# Changes to a minibinder against a PEGA domain-containing protein

The target is a PEGA domain-containing protein from unclassified Candidatus Rokubacteria.

Target sequence (possibly a single domain): MAGYLRVVLRDAAGLDVPGGRILLDGDDHGATPDTIEATLGDHRLAVTCLDRTVEPESRHVYVVACRPENAPVKRFTAA

Starting binder sequence: EKYIIINKKQADVFIEMALKNGISREEAEIIFRAYMDDDEEFAVMFDEEKKAFYIYPAGENPDEKDAPIIDPEEIRALLNQ

Predicted starting complex, target first:
């Protein structure tokens, strides 16, 4: 069974920030915002953005089986 | 329709809400672990018509129509495997 995570990068006002890259266990999984597939269990999730500081640096996430439309939302903020 | 705002230190608040709506403690604990993050607040609501949770990071636009709806039946099926 597959799990999913919806990964978003926001500014302080809550607006999408362009240029975010999704890192799942250190591997590039594409641009934010997106819903990505992940294996079940524990992962380390991060978002990077050129010339921006992203908080938090990473998140520990626990992935369970779900439909993509039901994926947990994991928010990162660009400072 | 009412949201509560909770963080990851408030598992007991989430569990109580789940139990009041017929969701087992075991299912609720799995949902909480999967959907809540450290150092983050979440808007949480149980939709009685759909029998499902909405869980979304707090302070964002609450009218996003594709906000995730957590269906306990999917979690329950996983637990029964």

All structures and effects on binding described here are computed, not measured.

## Design 1: D37S/A58S

D37S/A58S is predicted to be neutral, so the starting binder remains the running best. Binder loop residue 37 gives up its salt bridge to target Lys74 but still lies against Arg59, suggesting that this charge pair is dispensable. Ser58 keeps the hydrogen bond to target Arg75, which uses the binder's backbone.

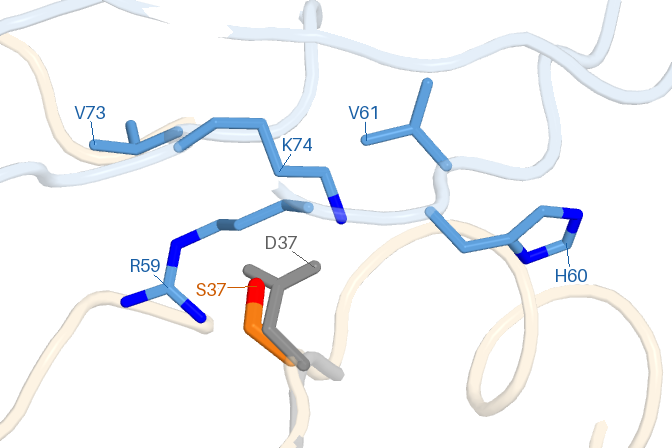
D37S, with the old side chain in gray, the new one in orange and target residues, including Arg59 and Lys74, in blue. These views use one predicted model apiece and draw its polar contacts as dashes; some don't hold up in repeat predictions, and the text doesn't count them.

## Design 2: A34L/E40D

Predicted affinity decreases with A34L/E40D. In binder helix 2, Leu34 still meets target Val64 but lacks alanine's backbone hydrogen bond to Lys74. The salt bridge from neighboring Arg33 to target Asp42 also disappears. Because Asp40 retains the bridges to target Arg59 and Arg75, crowding by leucine is the likelier cause, although the pairing cannot prove it.

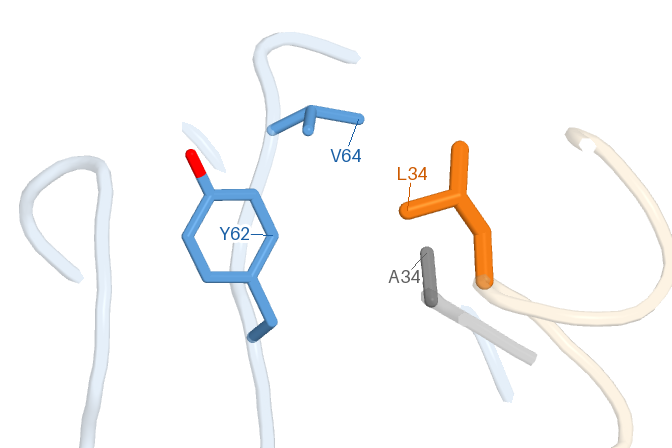
A34L beside target Tyr62 and Val64.

## Design 3: E40Y/P57W

E40Y/P57W ranks worse than the running best. Binder Tyr40 rests against target Arg75 but, being uncharged, cannot reproduce glutamate's salt bridges to Arg59 and Arg75. In strand 3, Trp57 covers target Val73 and Arg75 as proline does, while adjacent Tyr56 loses contact with Val73. A new bridge from binder Asp39 to Arg59 apparently fails to compensate.

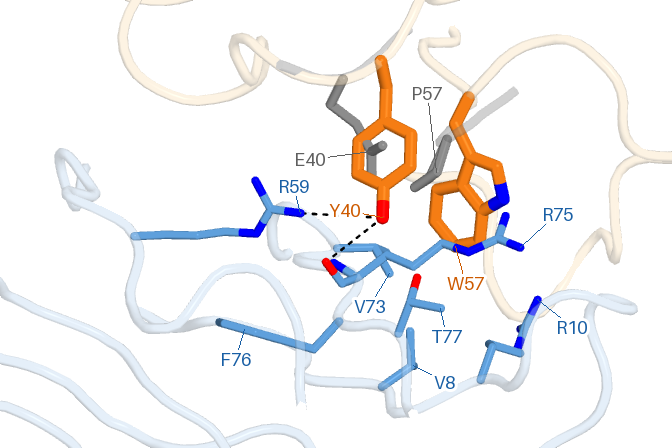
P57W and E40Y with target residues including Arg59, Val73 and Arg75.

## Design 4: Y35W/P68I

Y35W/P68I leaves predicted affinity about the same and is not kept. In helix 2, Trp35 preserves tyrosine's contact with target Pro72 and hydrogen bond to the Asn70 backbone, and its larger ring also reaches Val64 and Cys66. Ile68 inherits proline's target partners, Asn70 and Val73. Binder Asp38 gains salt bridges while Ala34 and Asp37 lose contacts, so the effects may cancel.

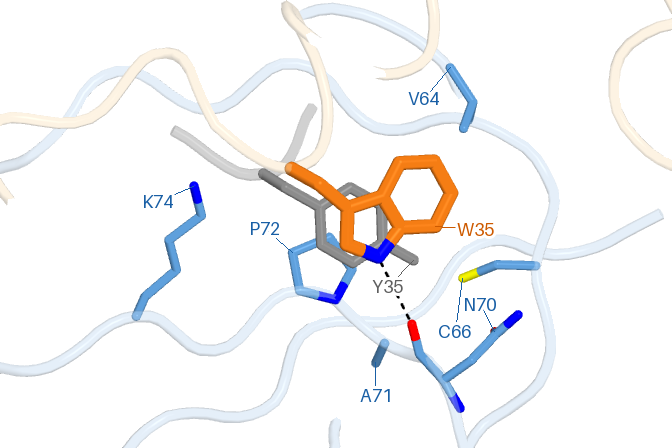
Y35W among target Val64, Cys66, Asn70 and Pro72.

## Design 5: A34L/L78H

A34L/L78H is predicted to be strongly deleterious. Before the changes, binder Ala34 sits against target Val64, and Leu78 in helix 3 grazes target Ala65. Afterward, the binder cannot be placed reliably, so no new contacts can be read. Bulk at 34 and polarity at 78 may both suit this nonpolar patch poorly.

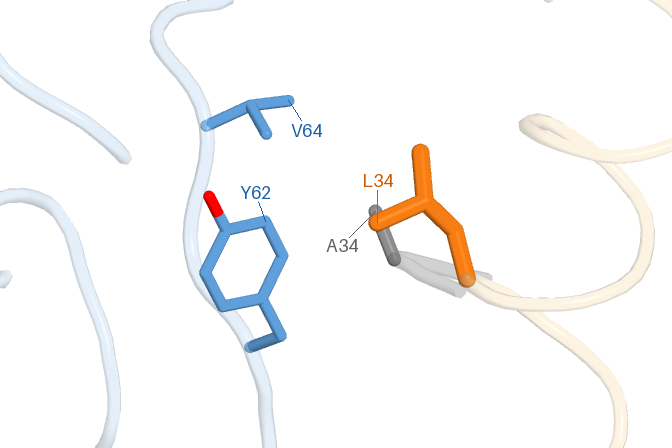
A34L with target Tyr62 and Val64.

## Design 6: A34M/Y35M

The A34M/Y35M variant is expected to be a much weaker binder, and its position on the target is uncertain. Methionine lengthens the side chain facing target Val64 and, at binder position 35, removes the ring and hydroxyl suited to target Pro72 and the Asn70 backbone. Either change could unseat helix 2.

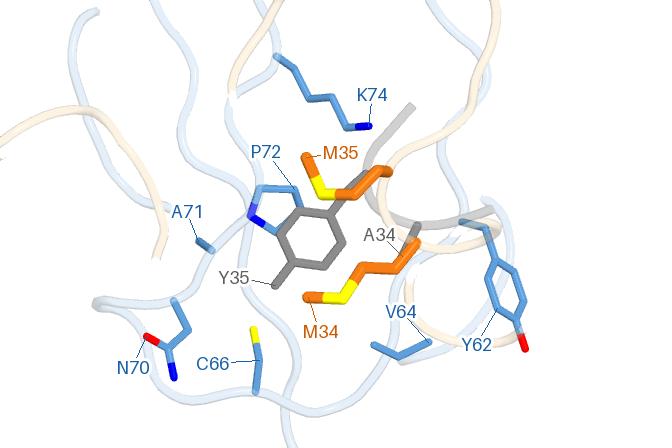
A34M and Y35M near target Tyr62, Val64, Asn70 and Pro72.

## Design 7: F42Q/P68V

With F42Q/P68V, predicted affinity increases, and this design becomes the running best. In strand 2, Gln42 drops phenylalanine's marginal contact with target Val73. In strand 4, Val68 only brushes target Ala71 and Val73, whereas proline lies against Asn70 and Val73.

The binder also shifts: its Asp38 forms salt bridges with target Arg59 and Lys74, and its Asn61 backbone bonds to target Arg75, while its Ala34 and Asp37 lose contacts. The benefit may come from this repositioning as a whole, since the same Asp38 bridges accompany a neutral outcome in design 4.

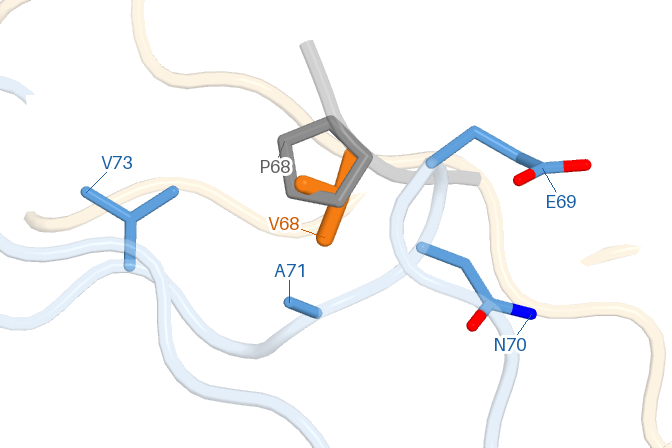
P68V alongside target Glu69, Asn70, Ala71 and Val73.

## Design 8: A34V/L78F

A34V/L78F is predicted to bind far worse than the new running best. Binder Val34 keeps target Val64 and adds Pro72 and a backbone bond to Lys74, while residue 78 trades target Cys66 for Val64, retaining Ala65. However, binder Asp38 loses target Lys74, and binder Pro57 loses target Val73. Fitting two larger side chains around Val64 may disturb the rest of the interface.

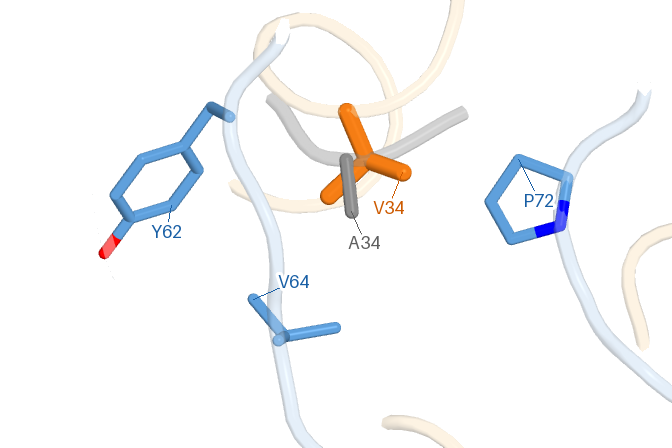
A34V next to target Tyr62, Val64 and Pro72.

## Design 9: P62R/I69K

P62R/I69K is predicted to be deleterious. Binder Pro62 and Ile69 lightly touch target Arg75 and Asn70, respectively, and neither replacement finds a lasting partner. Binder Asp38 and Glu40 lose salt bridges as Asp37 and Asp66 gain them. Added positive charge is plausibly unfavorable near this arginine-rich surface, and removing proline may loosen the loop.

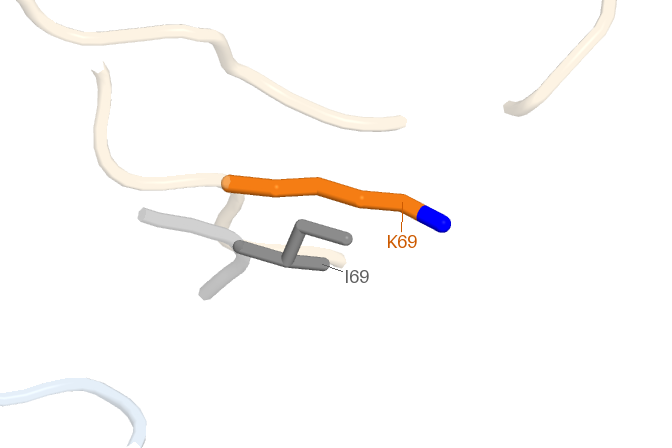
I69K, with no target residue near enough to draw.

## Design 10: Y54I/I70L

Y54I/I70L ranks better and is carried into the running best. Binder residue 54, in strand 3, has no persistent target contact in either form, and Leu70 in strand 4 touches target Asn70 less than isoleucine does. The benefit therefore seems indirect. Despite some losses elsewhere, the intervening binder loop engages target Arg75 through a new Glu60 backbone bond and an Asp66 salt bridge, and its Asn61 reaches target Gly14.

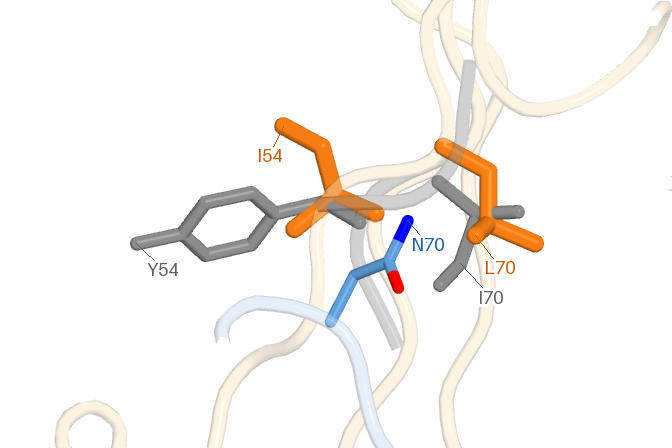
I70L and Y54I, shown with target Asn70.

## Design 11: E40Y/D66Q

Predicted affinity decreases sharply with E40Y/D66Q. Both binder loop acids form salt bridges with target Arg75, and Asp66 also engages target Arg10 and Val73. Tyr40 merely skims the surface, Gln66 holds no stable contact, and the binder shifts, losing its Asp38 bridges too. This fits a need for negative charge opposite the target's basic cluster.

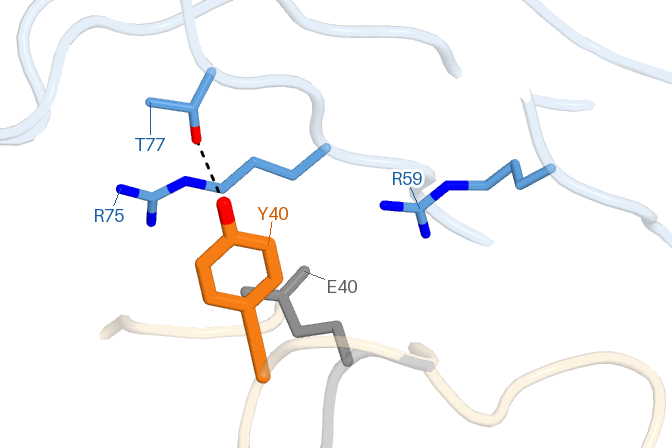
E40Y near target Arg59, Arg75 and Thr77.

## Design 12: N61D/I69E

N61D/I69E ranks far worse. Binder Asn61 bonds to the target Ala12 backbone, touches Gly14 and bonds to Arg75 through its own backbone. Asp61 does none of this, and adjacent Glu60 loses its bond to Arg75. Binder residue 69 stays marginal to target Asn70, so the likelier cause is aspartate, whose side chain cannot donate a hydrogen bond as the amide can.

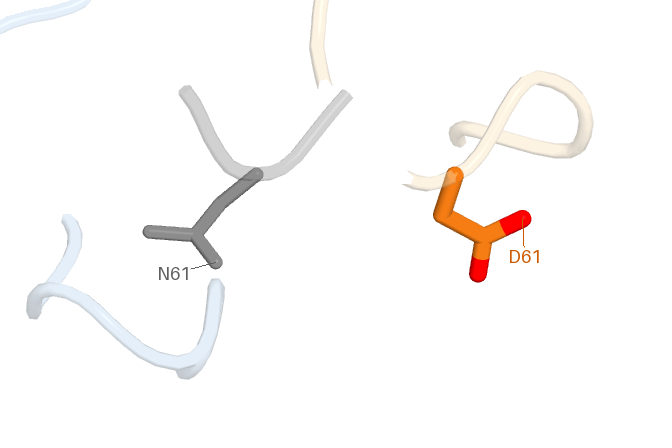
N61D, with the old binder overlaid on the new pose and no target residue within drawing range.

## Design 13: A34I/L78F

A34I/L78F is expected to give a weaker binder. Both positions contact target Val64 before and after, but binder Arg33 loses its salt bridge to target Asp42, as in design 2. Extra hydrophobic bulk brings no new partner and may displace helix 2.

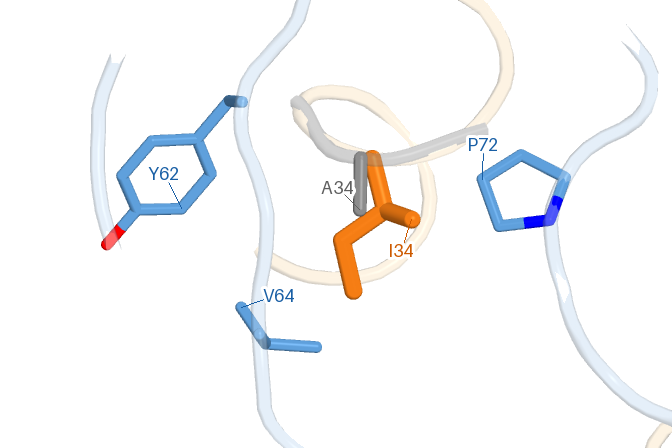
A34I beside target Tyr62, Val64 and Pro72.

## Design 14: D38S/E74D

D38S/E74D is predicted to be neutral, and the running best stands. Binder Ser38 forfeits the salt bridges to target Arg59 and Lys74. In helix 3, the shorter Asp74 keeps the bridge to target Arg67 and replaces packing against Asn70 with a hydrogen bond. Binder Glu40 and Asn61 also lose interactions, so the contacts do not readily explain this tolerance.

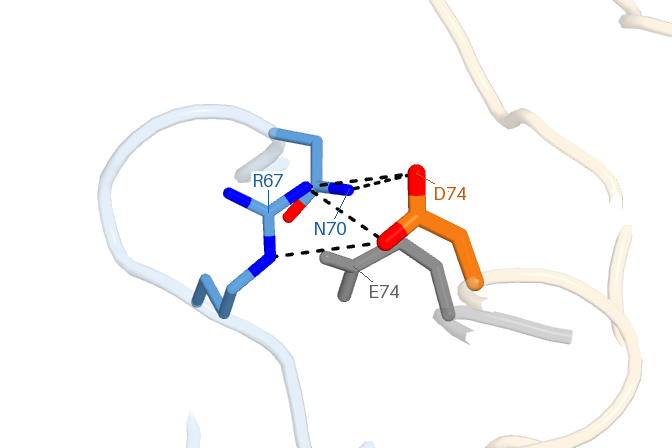
E74D with target Arg67 and Asn70.

## Design 15: E48K/N61E

The E48K/N61E design is predicted to bind worse. Binder loop residue 48 has no regular target partner with either charge. Glu61, like Asp61, loses asparagine's contacts with target Ala12, Gly14 and Arg75, and the backbone bond from binder Glu60 disappears again. The repetition suggests that an acid at 61 disrupts this loop's fit.

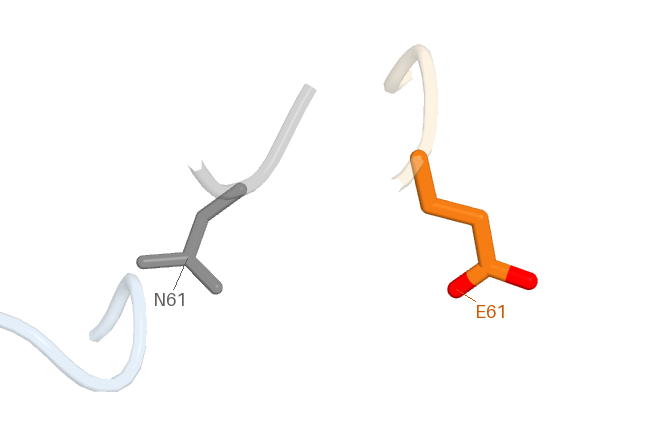
N61E, with the old binder superposed on the new pose and no target residue close enough to show.

## Design 16: E48S/L79G

E48S/L79G is predicted to be beneficial and joins the running best. Neither binder loop residue 48 nor helix 3 residue 79 makes sustained contact with the target, before or after. Binder Asn61 loses its contact with target Gly14 and no new contact appears, leaving the improvement unexplained.

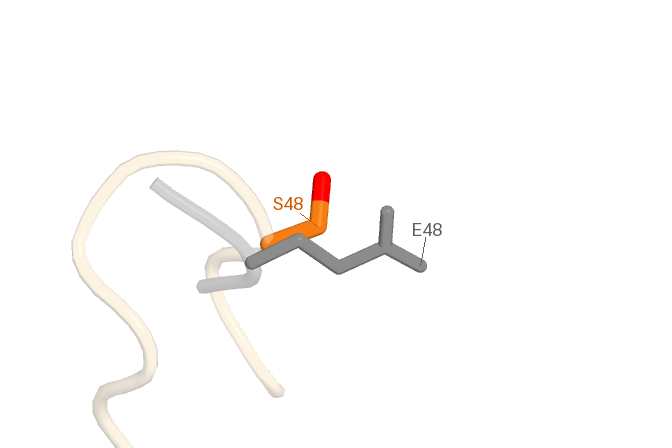
E48S, with no target residue in drawing range.

## Final design: F42Q/E48S/Y54I/P68V/I70L/L79G

Design 16 is the best overall, combining its changes with those of designs 7 and 10. It ranks far better than the starting binder, and its interface is predicted with confidence.

Final sequence: EKYIIINKKQADVFIEMALKNGISREEAEIIFRAYMDDDEEQAVMFDSEKKAFIIYPAGENPDEKDAVILDPEEIRALGNQ

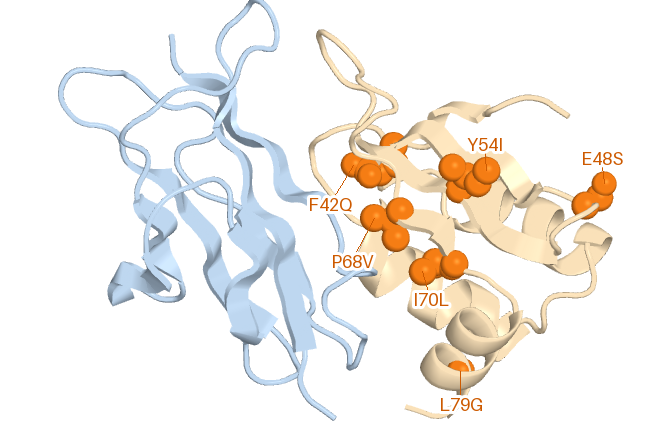
The whole final complex, with the target in pale blue, the binder in pale orange and side chains that differ from the start as orange spheres.

## What the predictions favor

The predictions favor acidic binder residues facing the target's basic ones: Asp38 at Arg59 and Lys74, Glu40 at Arg75, Asp66 at Arg10 and Arg75, and Glu73 and Glu74 at Arg67. The acids facing Arg75 appear more important, since serine is tolerated at 37 or 38. Binder Asn61 supplies a neutral amide for the target Ala12 backbone.

Nonpolar contact comes from binder Ile30, Ala34 and Leu78 around target Val64, and from binder Pro57 over target Val73. Binder position 35 suits an aromatic hydrogen-bond donor that covers target Pro72 and reaches the Asn70 backbone. The retained changes all lie at the edge of the interface or outside it.

Because changes come in pairs, single-residue preferences remain inferences. Within that limit, the predictions favor keeping alanine at binder position 34 and avoiding larger residues there, along with tyrosine at 40, loss of the acid at 66, acids at 61 and added positive charge.